# Minibinder variants against a probable molybdenum cofactor guanylyltransferase

The target was a probable molybdenum cofactor guanylyltransferase. Its site combined helical surface and loops, with hydrophobic side chains among charged ones.

Target sequence: METLTTFILCGGKSSRMQSEKGLVLFQHKPFIEHIIQAILPITEQIKLITASKEYDYLPYEKIPDLVLDKGPLGGIYTALSHSETEFNLILSCDIPLISTELLQELISKHTEEAGITVFASESKTHPLIGIYSKKILPIIKSAIEADELKMMDLLAKVPHQILNIEESENFHLTNINSADELNDLNINLS

Starting minibinder, 66 residues: LSDIKLNKAQAELVVEYIRRNPRLRKFARHFEKYVAGFSDEVGERLLRFAEFVGVAPGIRELLRRN

A model of the two together, with the target as the first chain:
Amino acid sequence: METLTTFILCGGKSSRMQSEKGLVLFQHKPFIEHIIQAILPITEQIKLITASKEYDYLPYEKIPDLVLDKGPLGGIYTALSHSETEFNLILSCDIPLISTELLQELISKHTEEAGITVFASESKTHPLIGIYSKKILPIIKSAIEADELKMMDLLAKVPHQILNIEESENFHLTNINSADELNDLNINLS
Amino acid sequence: LSDIKLNKAQAELVVEYIRRNPRLRKFARHFEKYVAGFSDEVGERLLRFAEFVGVAPGIRELLRRN
Repeated sequence: METLTTFILCGGKSSRMQSEKGLVLFQHKPFIEHIIQAILPITEQIKLITASKEYDYLPYEKIPDLVLDKGPLGGIYTALSHSETEFNLILSCDIPLISTELLQELISKHTEEAGITVFASESKTHPLIGIYSKKILPIIKSAIEADELKMMDLLAKVPHQILNIEESENFHLTNINSADELNDLNINLS
Repeated sequence: LSDIKLNKAQAELVVEYIRRNPRLRKFARHFEKYVAGFSDEVGERLLRFAEFVGVAPGIRELLRRN
């Protein structure tokens, strides 16, 4: 198994939500703990991109954003700038349903020629569940400097690999961004 | 463990419990620096970590004895 560093993007403060998304509870555990538990069978090389001290109970390195107000791309920039590994697993902190099996598939099928490897179904691409090469760091830096923050625009600019998944597997890759989405999830699982 | 408030001596016992557990001992250094500058917040972090790694029953027993 190749050496891989995993970065969870836990952006310190969301101006829209005024809260730590990674600490939202699902089934009595914070989102971040669900995500870490899915990663641990694969690797213990886990780092958190955050400035918040609320994550200090977790013994993983915390790395504050190098650039402010640049969204997920700023977090990826910070992760790749810090990383000492060529390939890096980048995960958002709002994917509590992520499975170890999908992460293993991503790692096993990624190619070294791709700057970014991500899953997509016919309806959706998941850029914040992916393997990112350090070699694309200059392109990310340029995009940040130009304030071009859309993840799909980044994908278009780099060699990338799409791993196709069935629509039923989108469930495991779902971003939970609101109380309504969380409530719907709790109802469907009760 | 949310019902427990550690003092510094109890926090040191929890860190030693972590150090003596082969699965957890790699995390002991992370918490050792916090206990040196102990506060209630440090105690809360230690107990929350214990819950995260699934050793809350062992920590309750440790604290009951002391």

All structures and binding effects described here were predicted by a model, and none was measured.

The starting binder met the target through helices 2 and 3. On helix 2, Lys26 formed a salt bridge with target Glu44, Phe27 and His30 lay against target Pro59, and Phe31 touched target Tyr57. His30 also hydrogen-bonded to the backbone of target Asp56. On helix 3, Arg45 formed a salt bridge with target Asp56 and, like Arg48, rested on target Tyr57. Phe49 met target Pro59, while Phe52 covered target Glu33, Ile36, Leu58 and Tyr60.

Each round mutated the template, meaning the best binder so far, and was judged against it. Only favored mutations were carried forward.

## The binder face along the target loops

Round 1 changed Phe31 to Trp on helix 2 and was disfavored by the calculation. Phenylalanine had rested on target Tyr57, but the variant could not be placed reliably. The larger ring may have been hard to accommodate among this template's side chains.

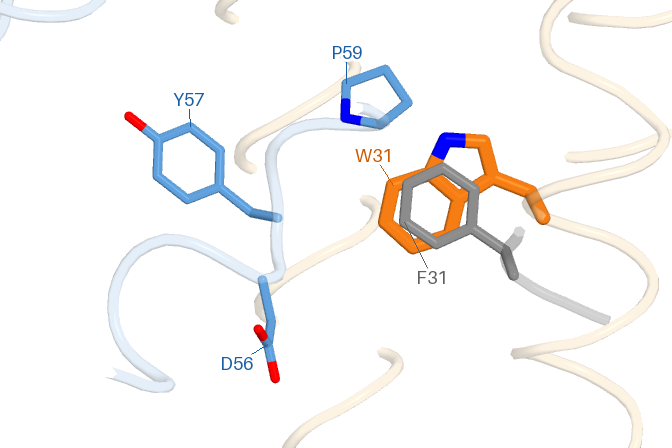
Phe31 to Trp near target Asp56, Tyr57 and Pro59, with the old side chain gray, the new one orange and target residues blue. Here and below, any dashes link polar atoms that lie close in one sampled model; the text follows the consensus of the predictions, so the two can differ.

In round 2, Phe49 to Pro was disfavored. The original ring had touched target Pro59, and no dependable complex emerged without it. Proline lacks the backbone NH that a helix uses for hydrogen bonding, so it may also have distorted helix 3.

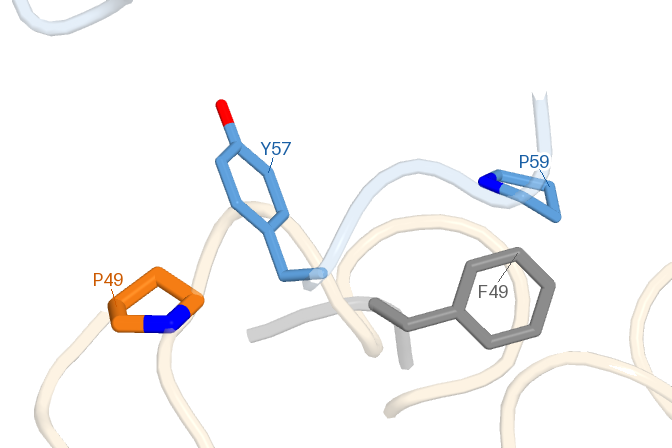
Phe49 to Pro, overlaid on the template's pose, with target Tyr57 and Pro59.

Round 3 tried Lys26 to Arg, which the calculation disfavored. Lysine had paired with target Glu44, whereas the variant's position was uncertain. Arginine retains the positive charge, so charge alone did not explain the result.

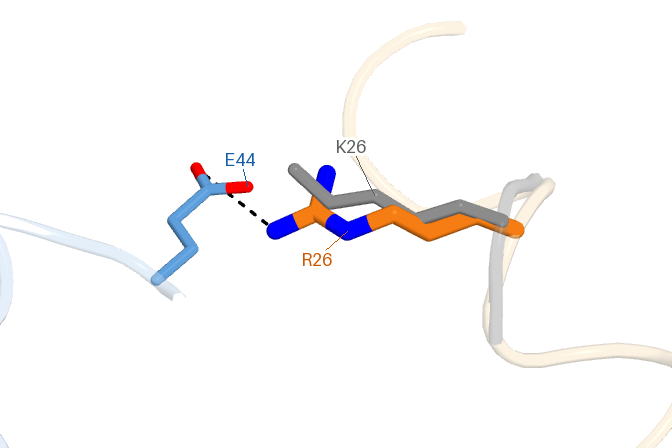
Lys26 to Arg beside target Glu44.

Round 4 combined Phe27 to Ile with His30 to Tyr, and the pair was disfavored. Both original residues had lain against target Pro59, and the new contacts could not be assigned. Branched isoleucine may have been a poor substitute for a flat ring, but the two effects were not separated.

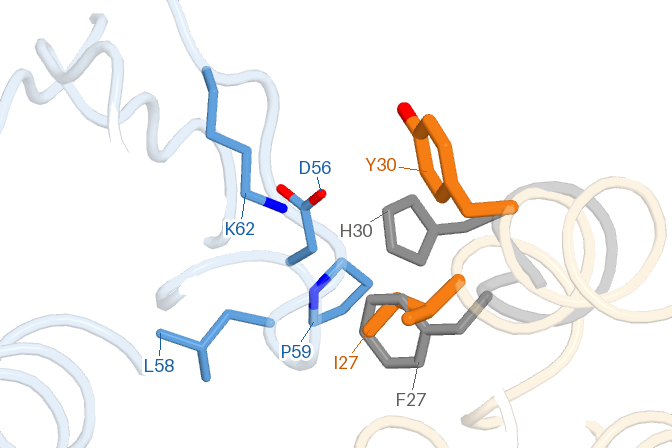
Phe27 to Ile and His30 to Tyr on the template's pose, with target Asp56, Leu58, Pro59 and Lys62.

Phe27 to Tyr and Arg45 to His came together in round 5 and were strongly favored, giving a new template. Tyr27 kept an aromatic ring against target Pro59. His45 still packed against target Asp56 and Tyr57, although arginine's salt bridge was gone. These contacts did not explain so large a gain, and neither mutation could be credited alone.

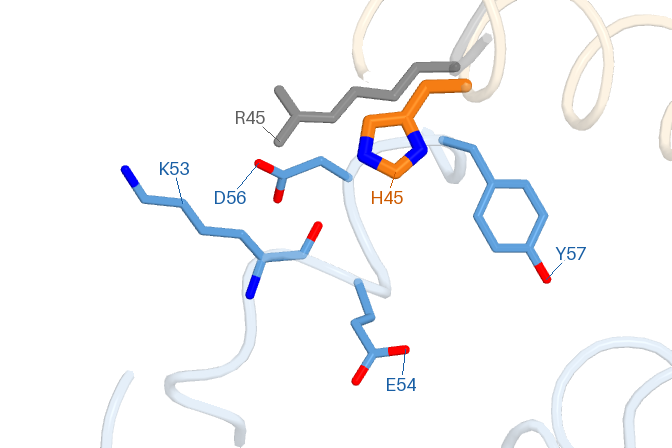
Arg45 to His among target Lys53, Glu54, Asp56 and Tyr57.

## The Ile36 patch and Glu44 of the target

Round 6 changed Phe52 to Ser on helix 3, and the calculation strongly disfavored it. In this template the ring had spanned target Glu33, Ile36, Gln37 and Leu58. The serine variant had no well-defined placement, probably because a small polar group could not cover the hydrophobic part of that patch.

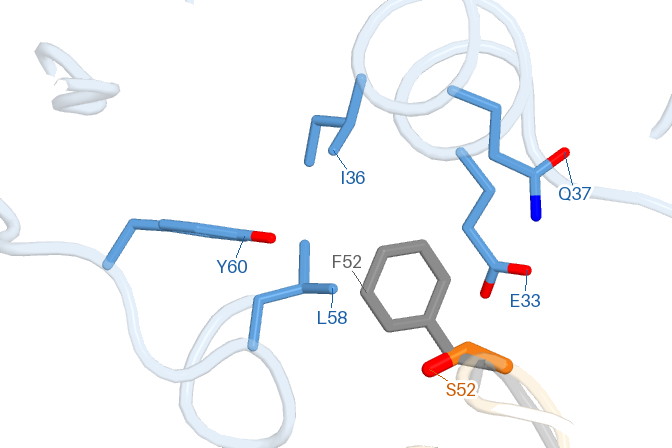
Phe52 to Ser on the template's pose, with target Glu33, Ile36, Gln37, Leu58 and Tyr60.

Lys26 to Arg, applied to the current template in round 7, was disfavored. Both side chains formed the salt bridge with target Glu44, so the contacts left the preference for lysine unexplained.

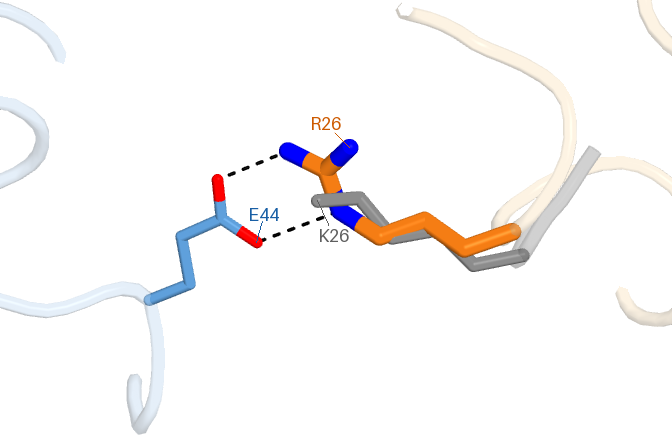
Lys26 to Arg and target Glu44.

## Around target Asp56 to Lys62

Round 8 made His30 to Tyr on its own. It was strongly favored and joined the template. Tyrosine kept histidine's contact with target Pro59 and its hydrogen bond to the Asp56 backbone. It added hydrogen bonds to the target's Leu58 backbone and Lys62, along with packing against Asp56 and Leu58. Binder Phe31 also gained contact with target Pro59.

The longer, hydroxyl-tipped ring apparently reached polar partners while still lying against the loop. The same mutation had been part of round 4, which suggested that Ile27 or the older template had been the difficulty there.

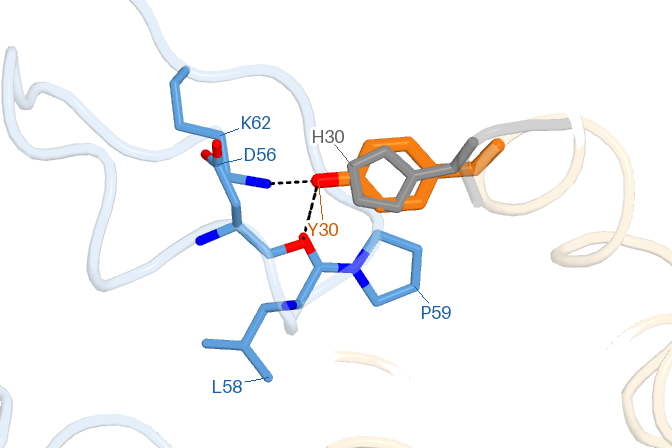
His30 to Tyr with target Asp56, Leu58, Pro59 and Lys62.

Round 9 paired His45 to Asp with Phe49 to Val, a combination heavily disfavored by the calculation. His45 had lain against target Asp56 and Tyr57, and Phe49 against target Pro59, but the variant did not settle into a credible complex. Repulsion between the new carboxylate and target Asp56, valine's shorter reach, or both could have been responsible.

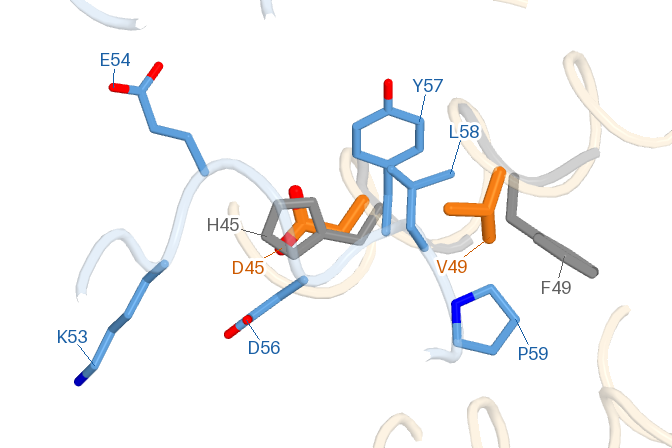
His45 to Asp and Phe49 to Val on the template's pose, near target Glu54, Asp56, Tyr57 and Pro59.

In round 10, Tyr27 to Phe with Phe52 to Gly was strongly disfavored. Tyr27 had touched target Pro59 and Phe52 had covered the target's Ile36 patch, while the variant's contacts were unresolved. Removing the ring at position 52 was a plausible cause given round 6, though the lost hydroxyl at position 27 may have contributed.

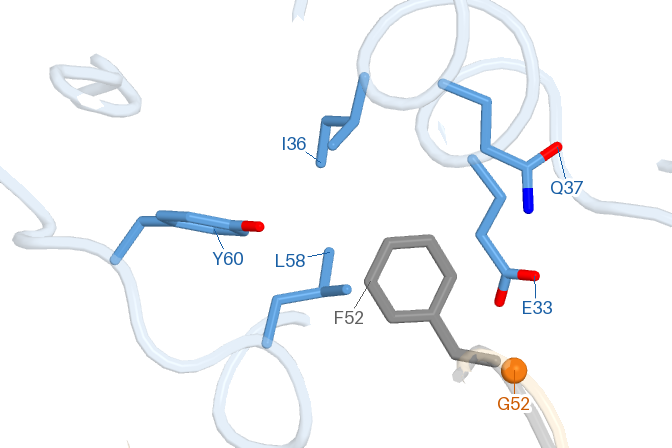
Phe52 to Gly on the template's pose, facing target Glu33, Ile36, Gln37, Leu58 and Tyr60.

Round 11 tested Tyr30 to Phe, and the calculation disfavored it by a wide margin. The ring still lay against target Leu58 and Pro59, but the hydrogen bonds to the target backbone and Lys62 disappeared. Binder Lys26, Phe31 and Tyr34 also lost packing against target Glu44, Pro59 and Asp56, respectively. Since only a hydroxyl had been removed, that group seemed to help seat much of helix 2.

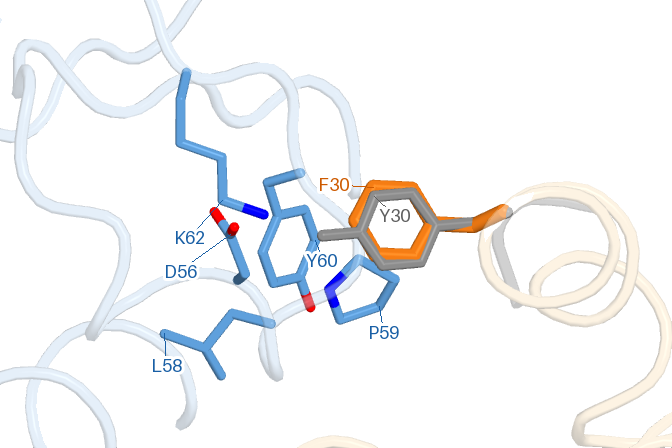
Tyr30 to Phe with target Asp56, Leu58, Pro59, Tyr60 and Lys62.

Tyr34 to Asn, in round 12, was essentially neutral, and the template kept tyrosine. This helix 2 ring had rested on target Asp56, which asparagine only grazed. That packing appeared to contribute little.

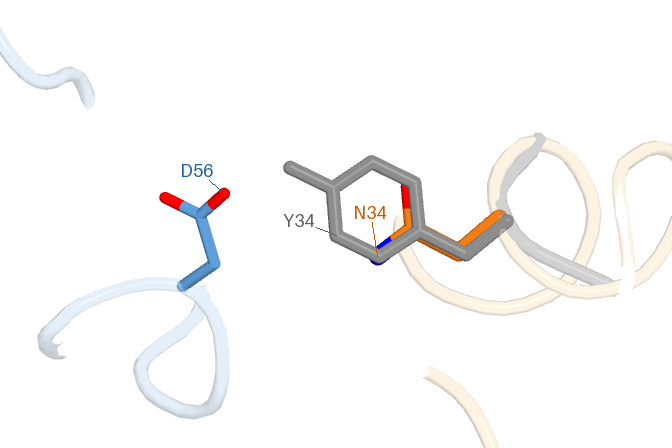
Tyr34 to Asn beside target Asp56.

Round 13 changed Phe31 to Val and was disfavored. Phenylalanine had reached target Pro59, whereas valine made no lasting contact. Binder Tyr30 lost its hydrogen bonds to the target's Leu58 backbone and Lys62, bonding instead to the Tyr57 backbone. Binder Tyr34 lost its packing against target Asp56, and Phe52 picked up target Pro59 and Tyr60. The shorter side chain seemed to let the interface shift.

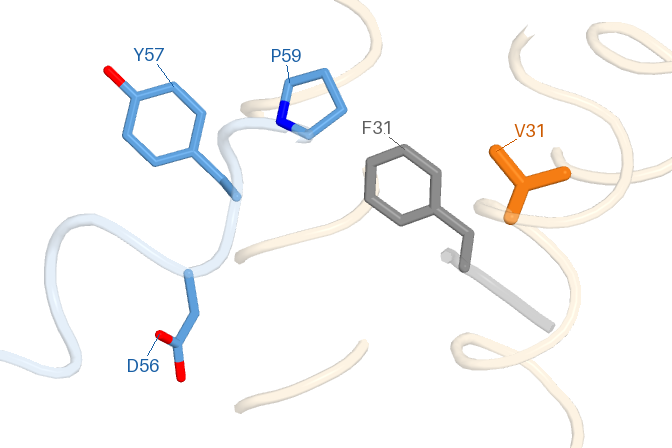
Phe31 to Val near target Asp56, Tyr57 and Pro59.

Round 14 brought Tyr30 to Val together with Arg48 to Asp, and the calculation strongly disfavored the result. Tyr30 had hydrogen-bonded to the target loop and Arg48 had lain against target Tyr57, but no trustworthy arrangement was found for the variant. Valine's side chain cannot hydrogen-bond and aspartate lacks arginine's reach, so either mutation could have mattered.

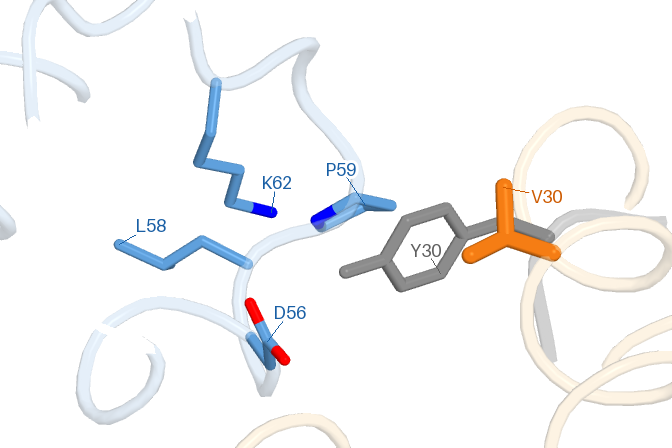
Tyr30 to Val on the template's pose, with target Asp56, Leu58, Pro59 and Lys62.

In round 15, Tyr30 to His plus Phe52 to Arg was heavily disfavored. The binder's placement became uncertain, leaving no new contacts to interpret. Histidine reversed the favored mutation of round 8, and arginine brought a charge where a ring had covered target Ile36 and Leu58. Both probably carried a cost.

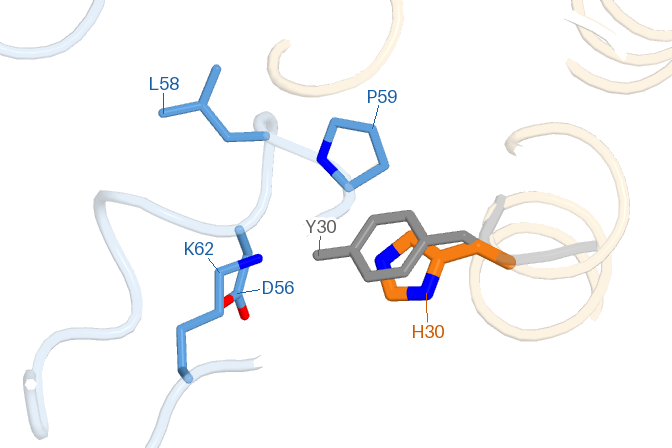
Tyr30 to His on the template's pose, near target Asp56, Leu58, Pro59 and Lys62.

## Target Tyr57 and its neighbors

Round 16 applied Phe31 to Trp to the current template. The calculation favored it, and it was carried forward. Where phenylalanine had touched target Pro59, tryptophan lay against target Tyr57, perhaps benefiting from its broader aromatic face. Binder Tyr30 gave up packing against target Leu58, as did Phe52 against target Gln37.

This mutation had been disfavored in round 1. The template had since acquired Tyr27, Tyr30 and His45, so the value of tryptophan evidently depended on one or more of them.

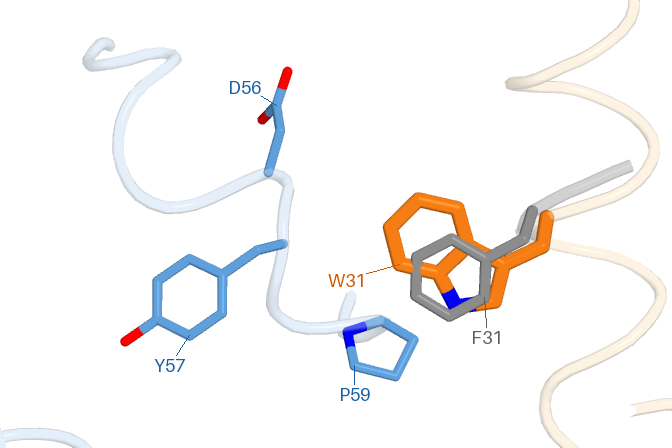
Phe31 to Trp with target Asp56, Tyr57 and Pro59.

Lys26 to Gly and Arg48 to Asp, combined in round 17, were strongly disfavored. The original side chains had engaged target Glu44 and Tyr57, respectively, and the variant could not be positioned with confidence. Glycine cannot form the salt bridge and tends to loosen helices, while aspartate reversed the charge at position 48. Their separate costs remained unknown.

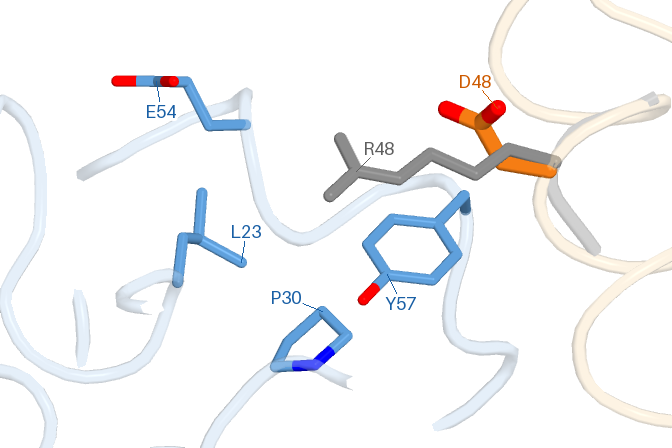
Arg48 to Asp on the template's pose, with target Leu23, Pro30, Glu54 and Tyr57.

Round 18 changed Tyr30 to Gln, which the calculation strongly disfavored. Tyrosine had touched target Pro59 and hydrogen-bonded to the target's Asp56 backbone and Lys62, but glutamine held no persistent contact. Binder Lys26 and Tyr34 lost packing, and His45 lost a hydrogen bond to the backbone of target Lys53. New contacts from Phe52 to target Pro59 and Tyr60 did not compensate. A flexible polar side chain apparently could not replace a hydroxyl held on a rigid ring.

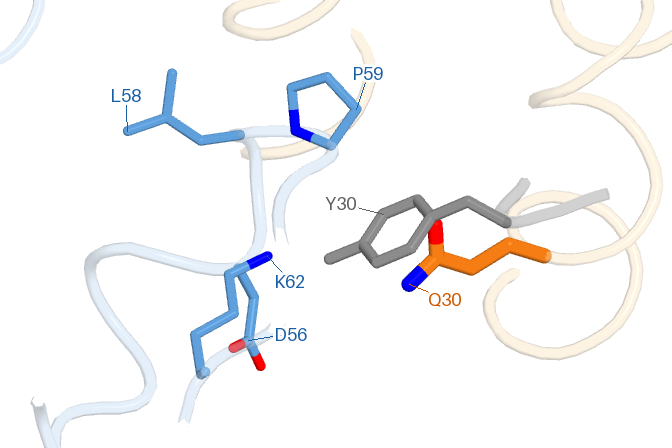
Tyr30 to Gln with target Asp56, Leu58, Pro59 and Lys62.

## The whole interface

The best design was the template from round 16, which the calculation strongly favored over the start and whose interface was confidently predicted. It carried Phe27 to Tyr, His30 to Tyr, Phe31 to Trp and Arg45 to His.

Final sequence: LSDIKLNKAQAELVVEYIRRNPRLRKYARYWEKYVAGFSDEVGEHLLRFAEFVGVAPGIRELLRRN

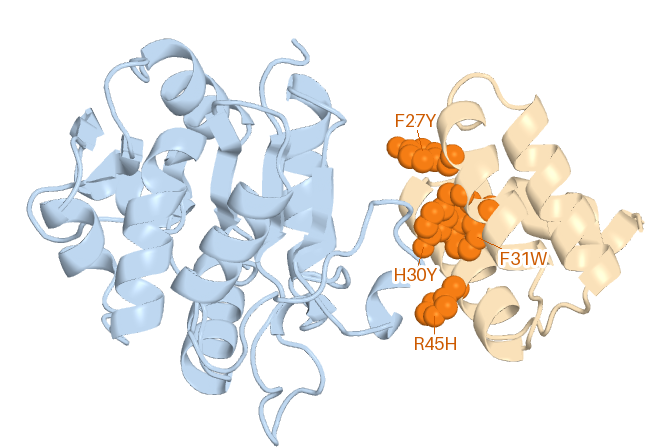
The final complex, with the target pale blue, the binder pale orange and side chains that differ from the start as orange spheres.

The predictions favored a binder that laid aromatic rings along the target loop from Tyr57 to Pro59. The clearest preference was for tyrosine at binder position 30, where the ring met target Pro59 and the residue hydrogen-bonded to the target backbone and Lys62. Histidine, phenylalanine and glutamine all fell far short. Position 31 called for a large aromatic side chain, with tryptophan preferred in the design containing Tyr27, Tyr30 and His45. Phe52 was favored over the target's Ile36 and Leu58, and lysine over arginine at position 26, opposite target Glu44.

Binder Tyr27 and His45 were favored as a pair. Support for Arg48 against target Tyr57 and Phe49 against target Pro59 was less direct, coming from double mutations or a proline, while position 34 tolerated asparagine. The predictions argued against small side chains at positions 31 and 52, proline at position 49 and, more tentatively, acidic residues at positions 45 and 48.